The target is the HicB-like antitoxin of toxin-antitoxin system domain-containing protein from Desulfitobacterium.

Target sequence: MIMNYVFPAIVEYNALSGRYIVIFPDLPDLICQGETPEDAFHQAELSLEIYLYRMEKDKKQVPEASDPANWQKREDAVVIVLEADMLEVRRALDKKSVSKCIMIPKWLKDLGEENGVDFVRILKEGLMDELGIPD

Starting minibinder sequence: MKELRIYYAVANVGGKSYLFATSLYADEKSKKDRKALREARKQALVAAMEALRKGIEERLKAQ

Structure prediction before any mutation:
Amino acid sequence: MIMNYVFPAIVEYNALSGRYIVIFPDLPDLICQGETPEDAFHQAELSLEIYLYRMEKDKKQVPEASDPANWQKREDAVVIVLEADMLEVRRALDKKSVSKCIMIPKWLKDLGEENGVDFVRILKEGLMDELGIPD
Amino acid sequence: MKELRIYYAVANVGGKSYLFATSLYADEKSKKDRKALREARKQALVAAMEALRKGIEERLKAQ
Repeated sequence: MIMNYVFPAIVEYNALSGRYIVIFPDLPDLICQGETPEDAFHQAELSLEIYLYRMEKDKKQVPEASDPANWQKREDAVVIVLEADMLEVRRALDKKSVSKCIMIPKWLKDLGEENGVDFVRILKEGLMDELGIPD
Repeated sequence: MKELRIYYAVANVGGKSYLFATSLYADEKSKKDRKALREARKQALVAAMEALRKGIEERLKAQ
């Protein structure tokens, strides 16, 4: 499971529309726009995250990112590198919970129940700690 | 541990490359500092995008 993607993006400016255009050389059907640099940057980050999440959900292979140096001399452009934190995106967008049957010793189950232990919370927290995922 | 972090962006317009750099003394393991690092990197990119716009607009006015 990929935790983080990094992709180059190319920013251009359309003087007729007054808009910044953001394209991704490795994701050619992803095009973003913004009226200000800040808006264009935000829209590109958001669109990249959603686009990659949809690719993962559709079980499509995410392409390998190109070296941004390939476009560093592109005229009338700014080359940027955008990051998508897929853990954060999945946590925000994936609302599905699953059931898992596990076996634990009866004495431990009984003791936990007698003391009001929230087994689901402990399992979630334990998994996150083991995987190095901050809450 | 806090370290000096340097980020830059390049705008290519009018046959020239313009470099915009920013730096921040920050700890990548701190959530607060990671947010500040992301904001600093964004500022360099914004500056480069503004230079791109100005260069294109100046060229079109000269036509």

Every structure and outcome here is computed rather than measured.

## Candidate 1

Problem: How does the starting binder respond to G15Y/L45M, in a loop and its helix?

Solution: It comes out far behind in the prediction and remains unmodified as the current lead. The mutant shifts pose, with Tyr15 touching target Val6 where glycine made a backbone hydrogen bond to Glu75. Binder Met45 adds target Val81 to Phe41 and Ile80, but binder Asn12 loses hydrogen bonds. Either mutation could be responsible.

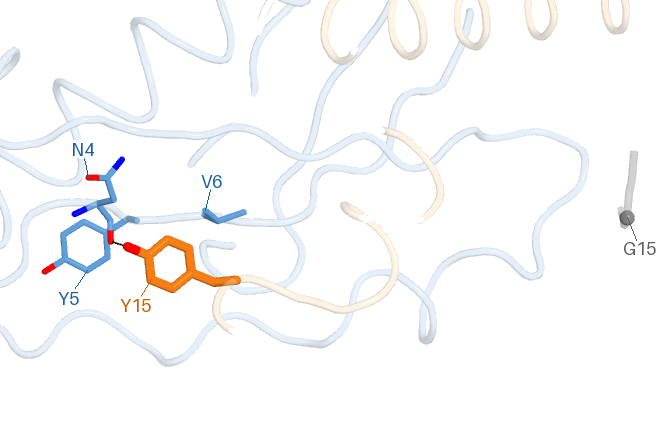
G15Y near target Asn4, Tyr5 and Val6, with the old binder overlaid on the new pose (old residue gray, new orange, target blue). The close-ups each come from a single predicted structure, whose polar contacts are dashed; the text counts only contacts that most of the models share.

## Candidate 2

Problem: What does removing a helix charge with E57Q do?

Solution: The prediction is level, so the current lead stays. Glutamine packs against and hydrogen-bonds to target Tyr13 just as glutamate does, suggesting the charge is dispensable.

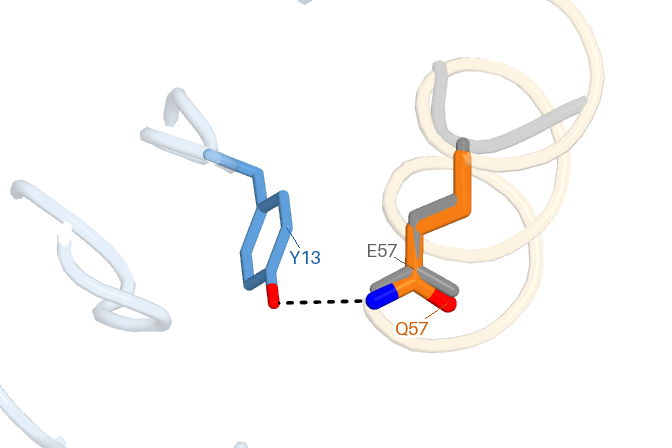
E57Q beside target Tyr13.

## Candidate 3

Problem: What if two helix arginines become rings, in R38Y/R41H?

Solution: The candidate underperforms in silico. Binder Tyr38 replaces a salt bridge to target Glu45 with a hydrogen bond and reaches Leu82 and Glu83. Binder His41 bonds to the backbone of target Val81, where arginine only grazed Glu83. Losing positive charge near these glutamates may outweigh the new contacts.

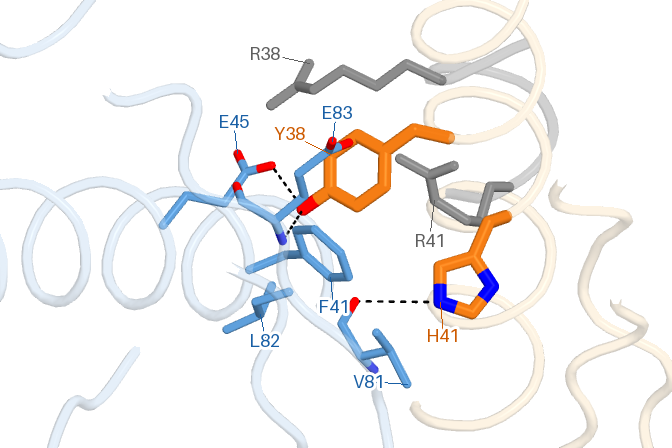
R38Y/R41H among target Phe41, Glu45, Val81, Leu82 and Glu83.

## Candidate 4

Problem: How does I56R, late in the helix, fare?

Solution: It comes out behind in the prediction. Isoleucine rests against target Tyr13, which arginine merely brushes, and binder Gly14 and Gly15 lose their backbone bonds to target Glu75. A nonpolar side chain probably suits that ring better.

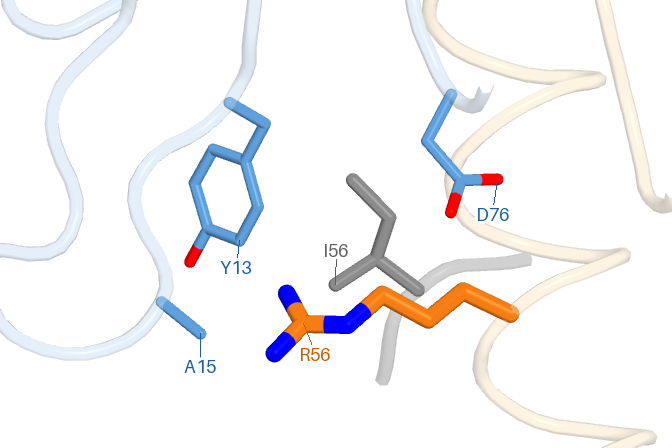
I56R near target Tyr13, Ala15 and Asp76.

## Candidate 5

Problem: What follows from V10L/N12T in the binder's strand?

Solution: It roughly ties in silico and is not kept. Binder Leu10 contacts target Gln72 and pairs with the backbone of Val79, both only grazed by valine. Binder Thr12 keeps the backbone pairing with target Asp76 and Ala77 but loses asparagine's hydrogen bond to Arg74. Gains and losses may cancel.

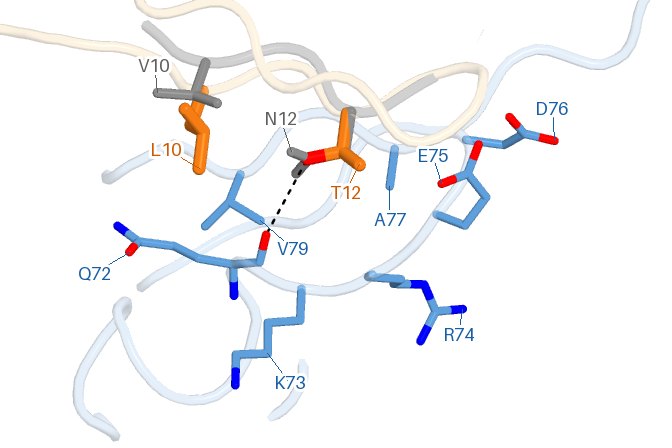
V10L/N12T along target Gln72 to Ala77 and Val79.

## Candidate 6

Problem: What happens when A48M/I56V enlarges one helix side chain and trims another?

Solution: The pair falls far behind in the prediction. No reliable pose emerges to show what replaces the contacts of binder Ala48 with target Val78 and binder Ile56 with target Tyr13. Methionine may crowd the interface, though its effect is not isolated.

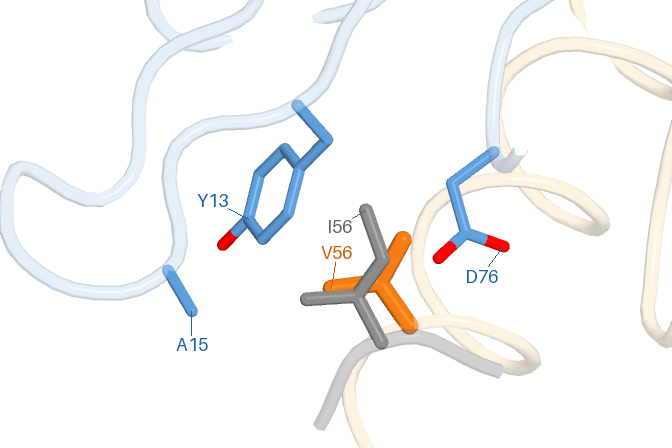
I56V with target Tyr13, Ala15 and Asp76.

## Candidate 7

Problem: What is the effect of L52G in the helix?

Solution: In silico it underperforms by a wide margin, and the binder cannot be placed with confidence. Leucine contacts target Glu12, Tyr13, Asp76, Ala77 and Val78. Glycine has no side chain to fill that space and may also loosen the helix.

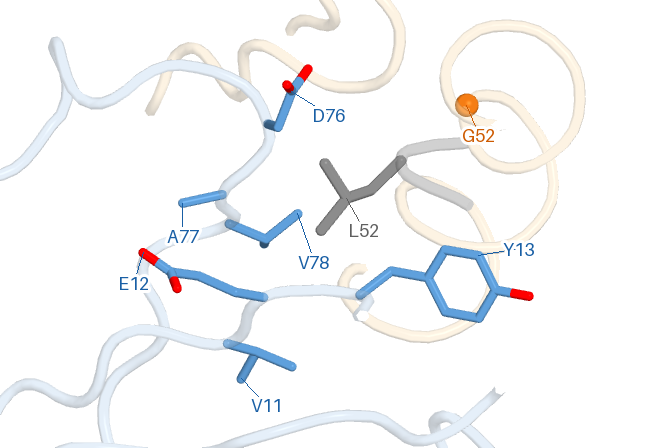
L52G with target Val11 to Tyr13 and Asp76 to Val78.

## Candidate 8

Problem: Does V13R, on the binder's strand, change anything?

Solution: Yes, it comes out behind in the prediction. Like valine, arginine only skims target Glu75 and Asp76, forming no salt bridge. Contacts change elsewhere, including loss of binder Gly15's bond to target Glu75, but the local ones do not explain the result.

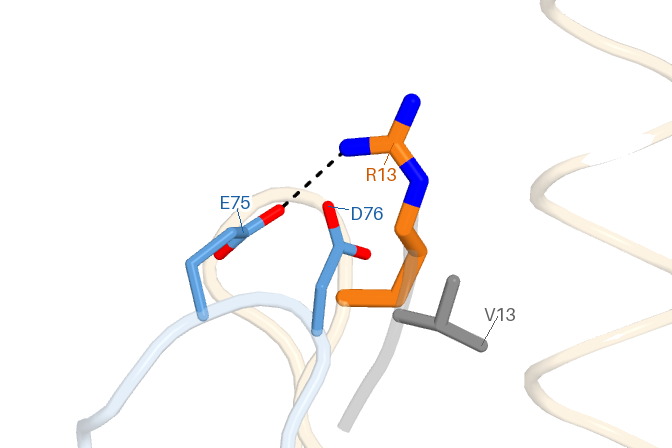
V13R near target Glu75 and Asp76.

## Candidate 9

Problem: How does the helix take two rings, in V46W/L52H?

Solution: This candidate greatly underperforms in silico, with no dependable pose. In the current lead, Val46 sits against target Pro37 and Glu38, while Leu52 reaches target Tyr13 and Val78. Tryptophan's bulk, histidine's polarity or both could spoil that fit.

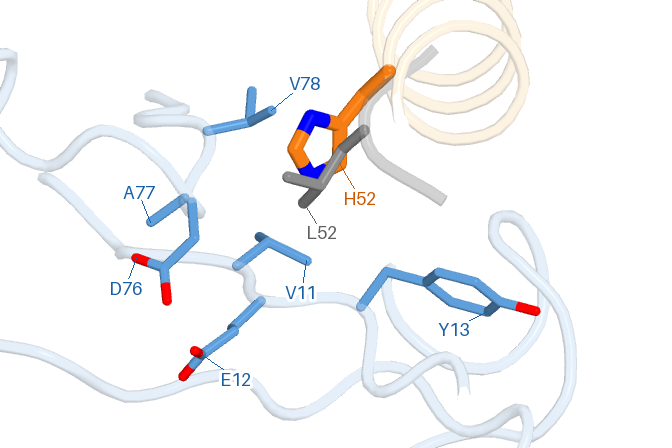
L52H with target Val11 to Tyr13 and Asp76 to Val78.

## Candidate 10

Problem: What about the helix mutation A48T alone?

Solution: The prediction puts it far behind and leaves its pose uncertain. Alanine's methyl group lies against target Val78. Together with the methionine candidate, this suggests little spare room, and threonine is also less suited to a helix.

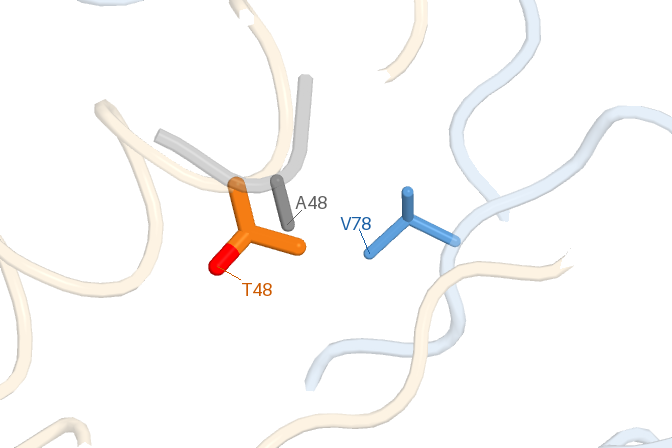
A48T beside target Val78.

## Candidate 11

Problem: Where does N12W/L52Q, changing both strand and helix, land?

Solution: It lands far behind in the prediction, without a trustworthy pose. Tryptophan replaces an asparagine that bonds to the backbone of target Gln72 and Arg74, and glutamine replaces leucine's nonpolar surface against Val78. Each candidate lacking binder Leu52 has fared similarly, but tryptophan could contribute too.

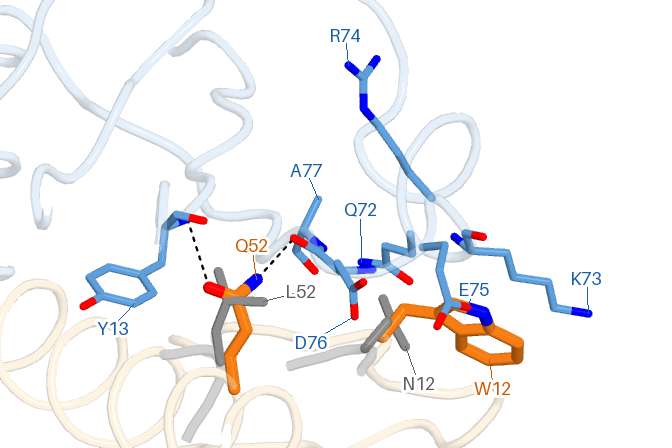
N12W/L52Q with target Tyr13 and Gln72 to Ala77.

## Candidate 12

Problem: Suppose two charged helix residues turn nonpolar, in R53M/E57I. What then?

Solution: The pair underperforms heavily in silico. Both new side chains contact target Tyr13 and Tyr20, but binder Glu57's hydrogen bond to Tyr13 disappears. The binder also shifts, and its Asn12 loses bonds to target Gln72, Arg74 and Ala77. The extra packing may come at the strand's expense.

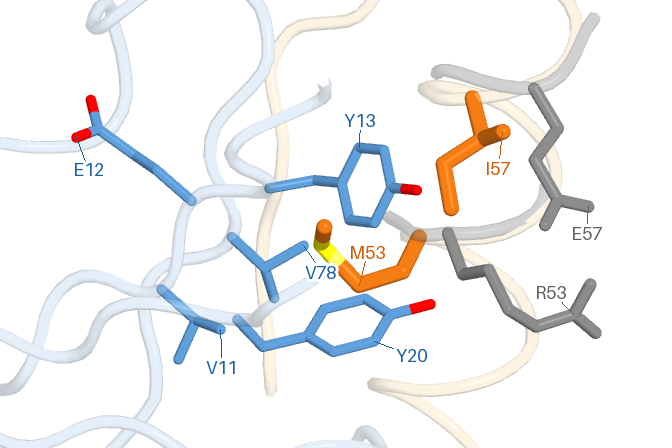
R53M/E57I near target Tyr13, Tyr20 and Val78, with the old binder overlaid on the new pose.

## Candidate 13

Problem: How does V10I/R53Q, in strand and helix, compare?

Solution: It finishes about even in the prediction, so the start is still the current lead. Binder Ile10 gains backbone pairing with target Val79. Binder Gln53 keeps arginine's packing against target Tyr13 and Tyr20 and hydrogen-bonds to the latter. These additions bring no clear benefit.

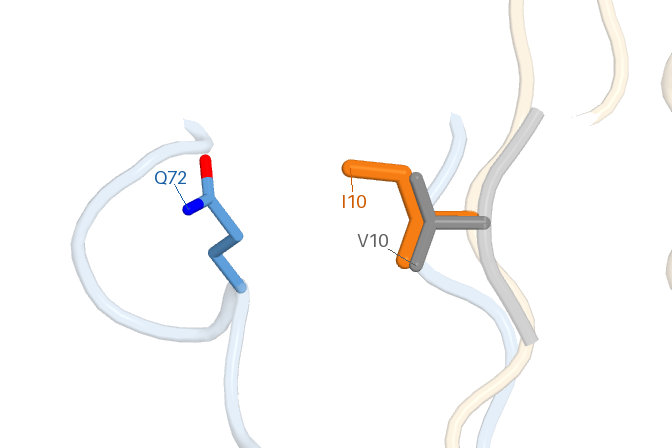
V10I beside target Gln72.

## Candidate 14

Problem: What does N12T/E50N, again in strand and helix, produce?

Solution: It comes out far ahead in the prediction and becomes the current lead. Binder Thr12 loses the hydrogen bond to target Arg74 but retains those to Gln72, Asp76 and Ala77. Nearby, binder Ala9 now meets target Ile80, and binder Val10 pairs with target Val79. Binder Asn50, like the glutamate before it, hardly reaches the target.

Threonine favors strands, and removing a negative charge may help against an acidic surface. Yet N12T only tied alongside V10L, with similar strand pairing, and E50N is untested alone, so neither can take sole credit.

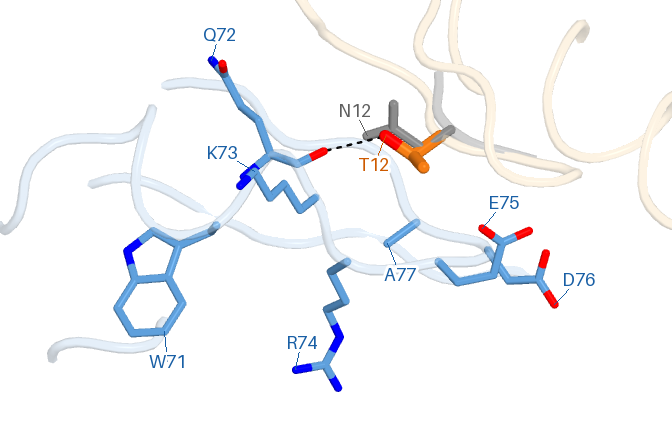
N12T along target Trp71 to Ala77.

## Candidate 15

Problem: With N12T/E50N in place, what does M49L in the helix do?

Solution: It outperforms the current lead in silico and replaces it. Leucine touches the same target residues as methionine: Val11, Tyr20, Pro37 and Val78. Elsewhere, binder Arg41 gains contact with target Leu82, and binder Arg53 loses a hydrogen bond to target Tyr20. The less flexible leucine may fit this nonpolar patch better, though the contacts do not settle it.

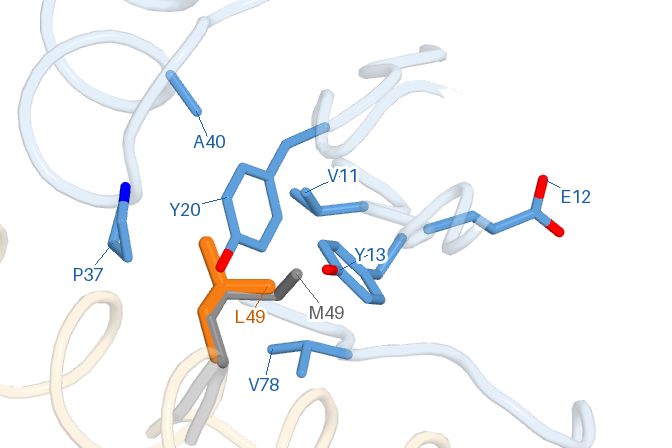
M49L among target Val11, Tyr20, Pro37 and Val78.

## Candidate 16

Problem: What comes of exchanging positive side chains in the helix with R53K?

Solution: The prediction is essentially unchanged, and the mutation is not kept. Lysine lies against target Tyr13 as arginine does, probably offering a similar hydrocarbon stem.

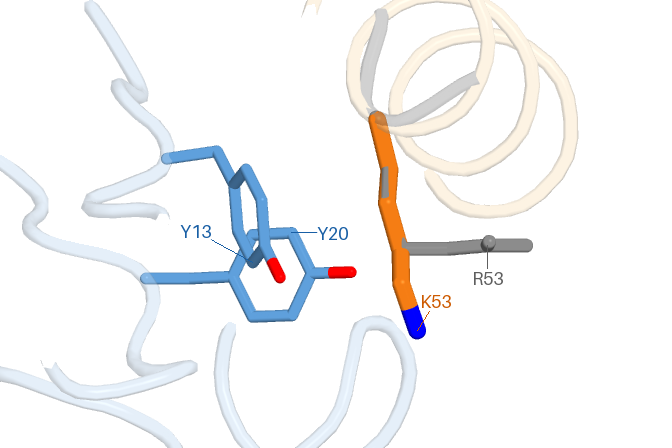
R53K near target Tyr13 and Tyr20.

## What the target wants

The best design carries N12T/M49L/E50N and comes out far ahead of the start in the prediction, with a confidently modelled interface.

Final sequence: MKELRIYYAVATVGGKSYLFATSLYADEKSKKDRKALREARKQALVAALNALRKGIEERLKAQ

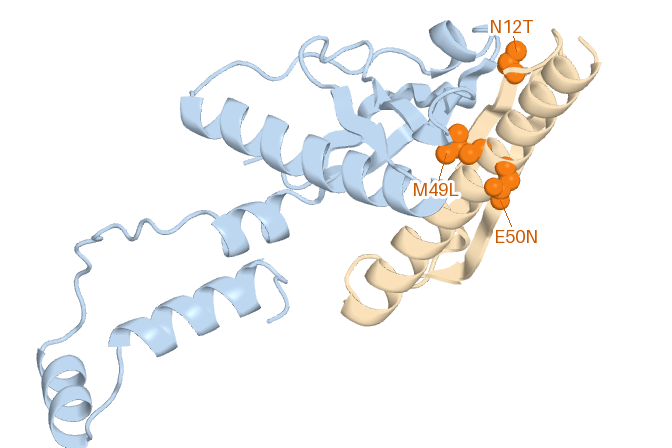
The final complex, with the target pale blue, the binder pale orange and the side chains changed by N12T/M49L/E50N as orange spheres.

The predictions favor a binder helix with a closely fitted nonpolar face. Its Leu45 covers target Phe41 and Ile80, its Val46 meets target Pro37, and its Ala48, Leu49 and Leu52 gather around target Val78. Single mutations support a small alanine at 48, leucine over methionine at 49, leucine over glycine at 52, and isoleucine over arginine at 56, against target Tyr13.

They also favor backbone hydrogen bonds from the binder's strand and loop: Val10 to target Val79, Thr12 to target Asp76 and Ala77, and Gly14 and Gly15 to target Glu75. Threonine at binder position 12 does best in combination with neutral asparagine at 50. At the edges, binder Arg41 and Arg59 form salt bridges with target Glu83 and Asp76, while binder positions 53 and 57 tolerate alternative long polar side chains.

The predictions argue against enlarging binder Ala48, giving up Leu52, or placing arginine at 13 or 56. They likewise disfavor the combinations G15Y/L45M, R38Y/R41H and R53M/E57I, each of which gains packing but sacrifices existing hydrogen bonds or a salt bridge.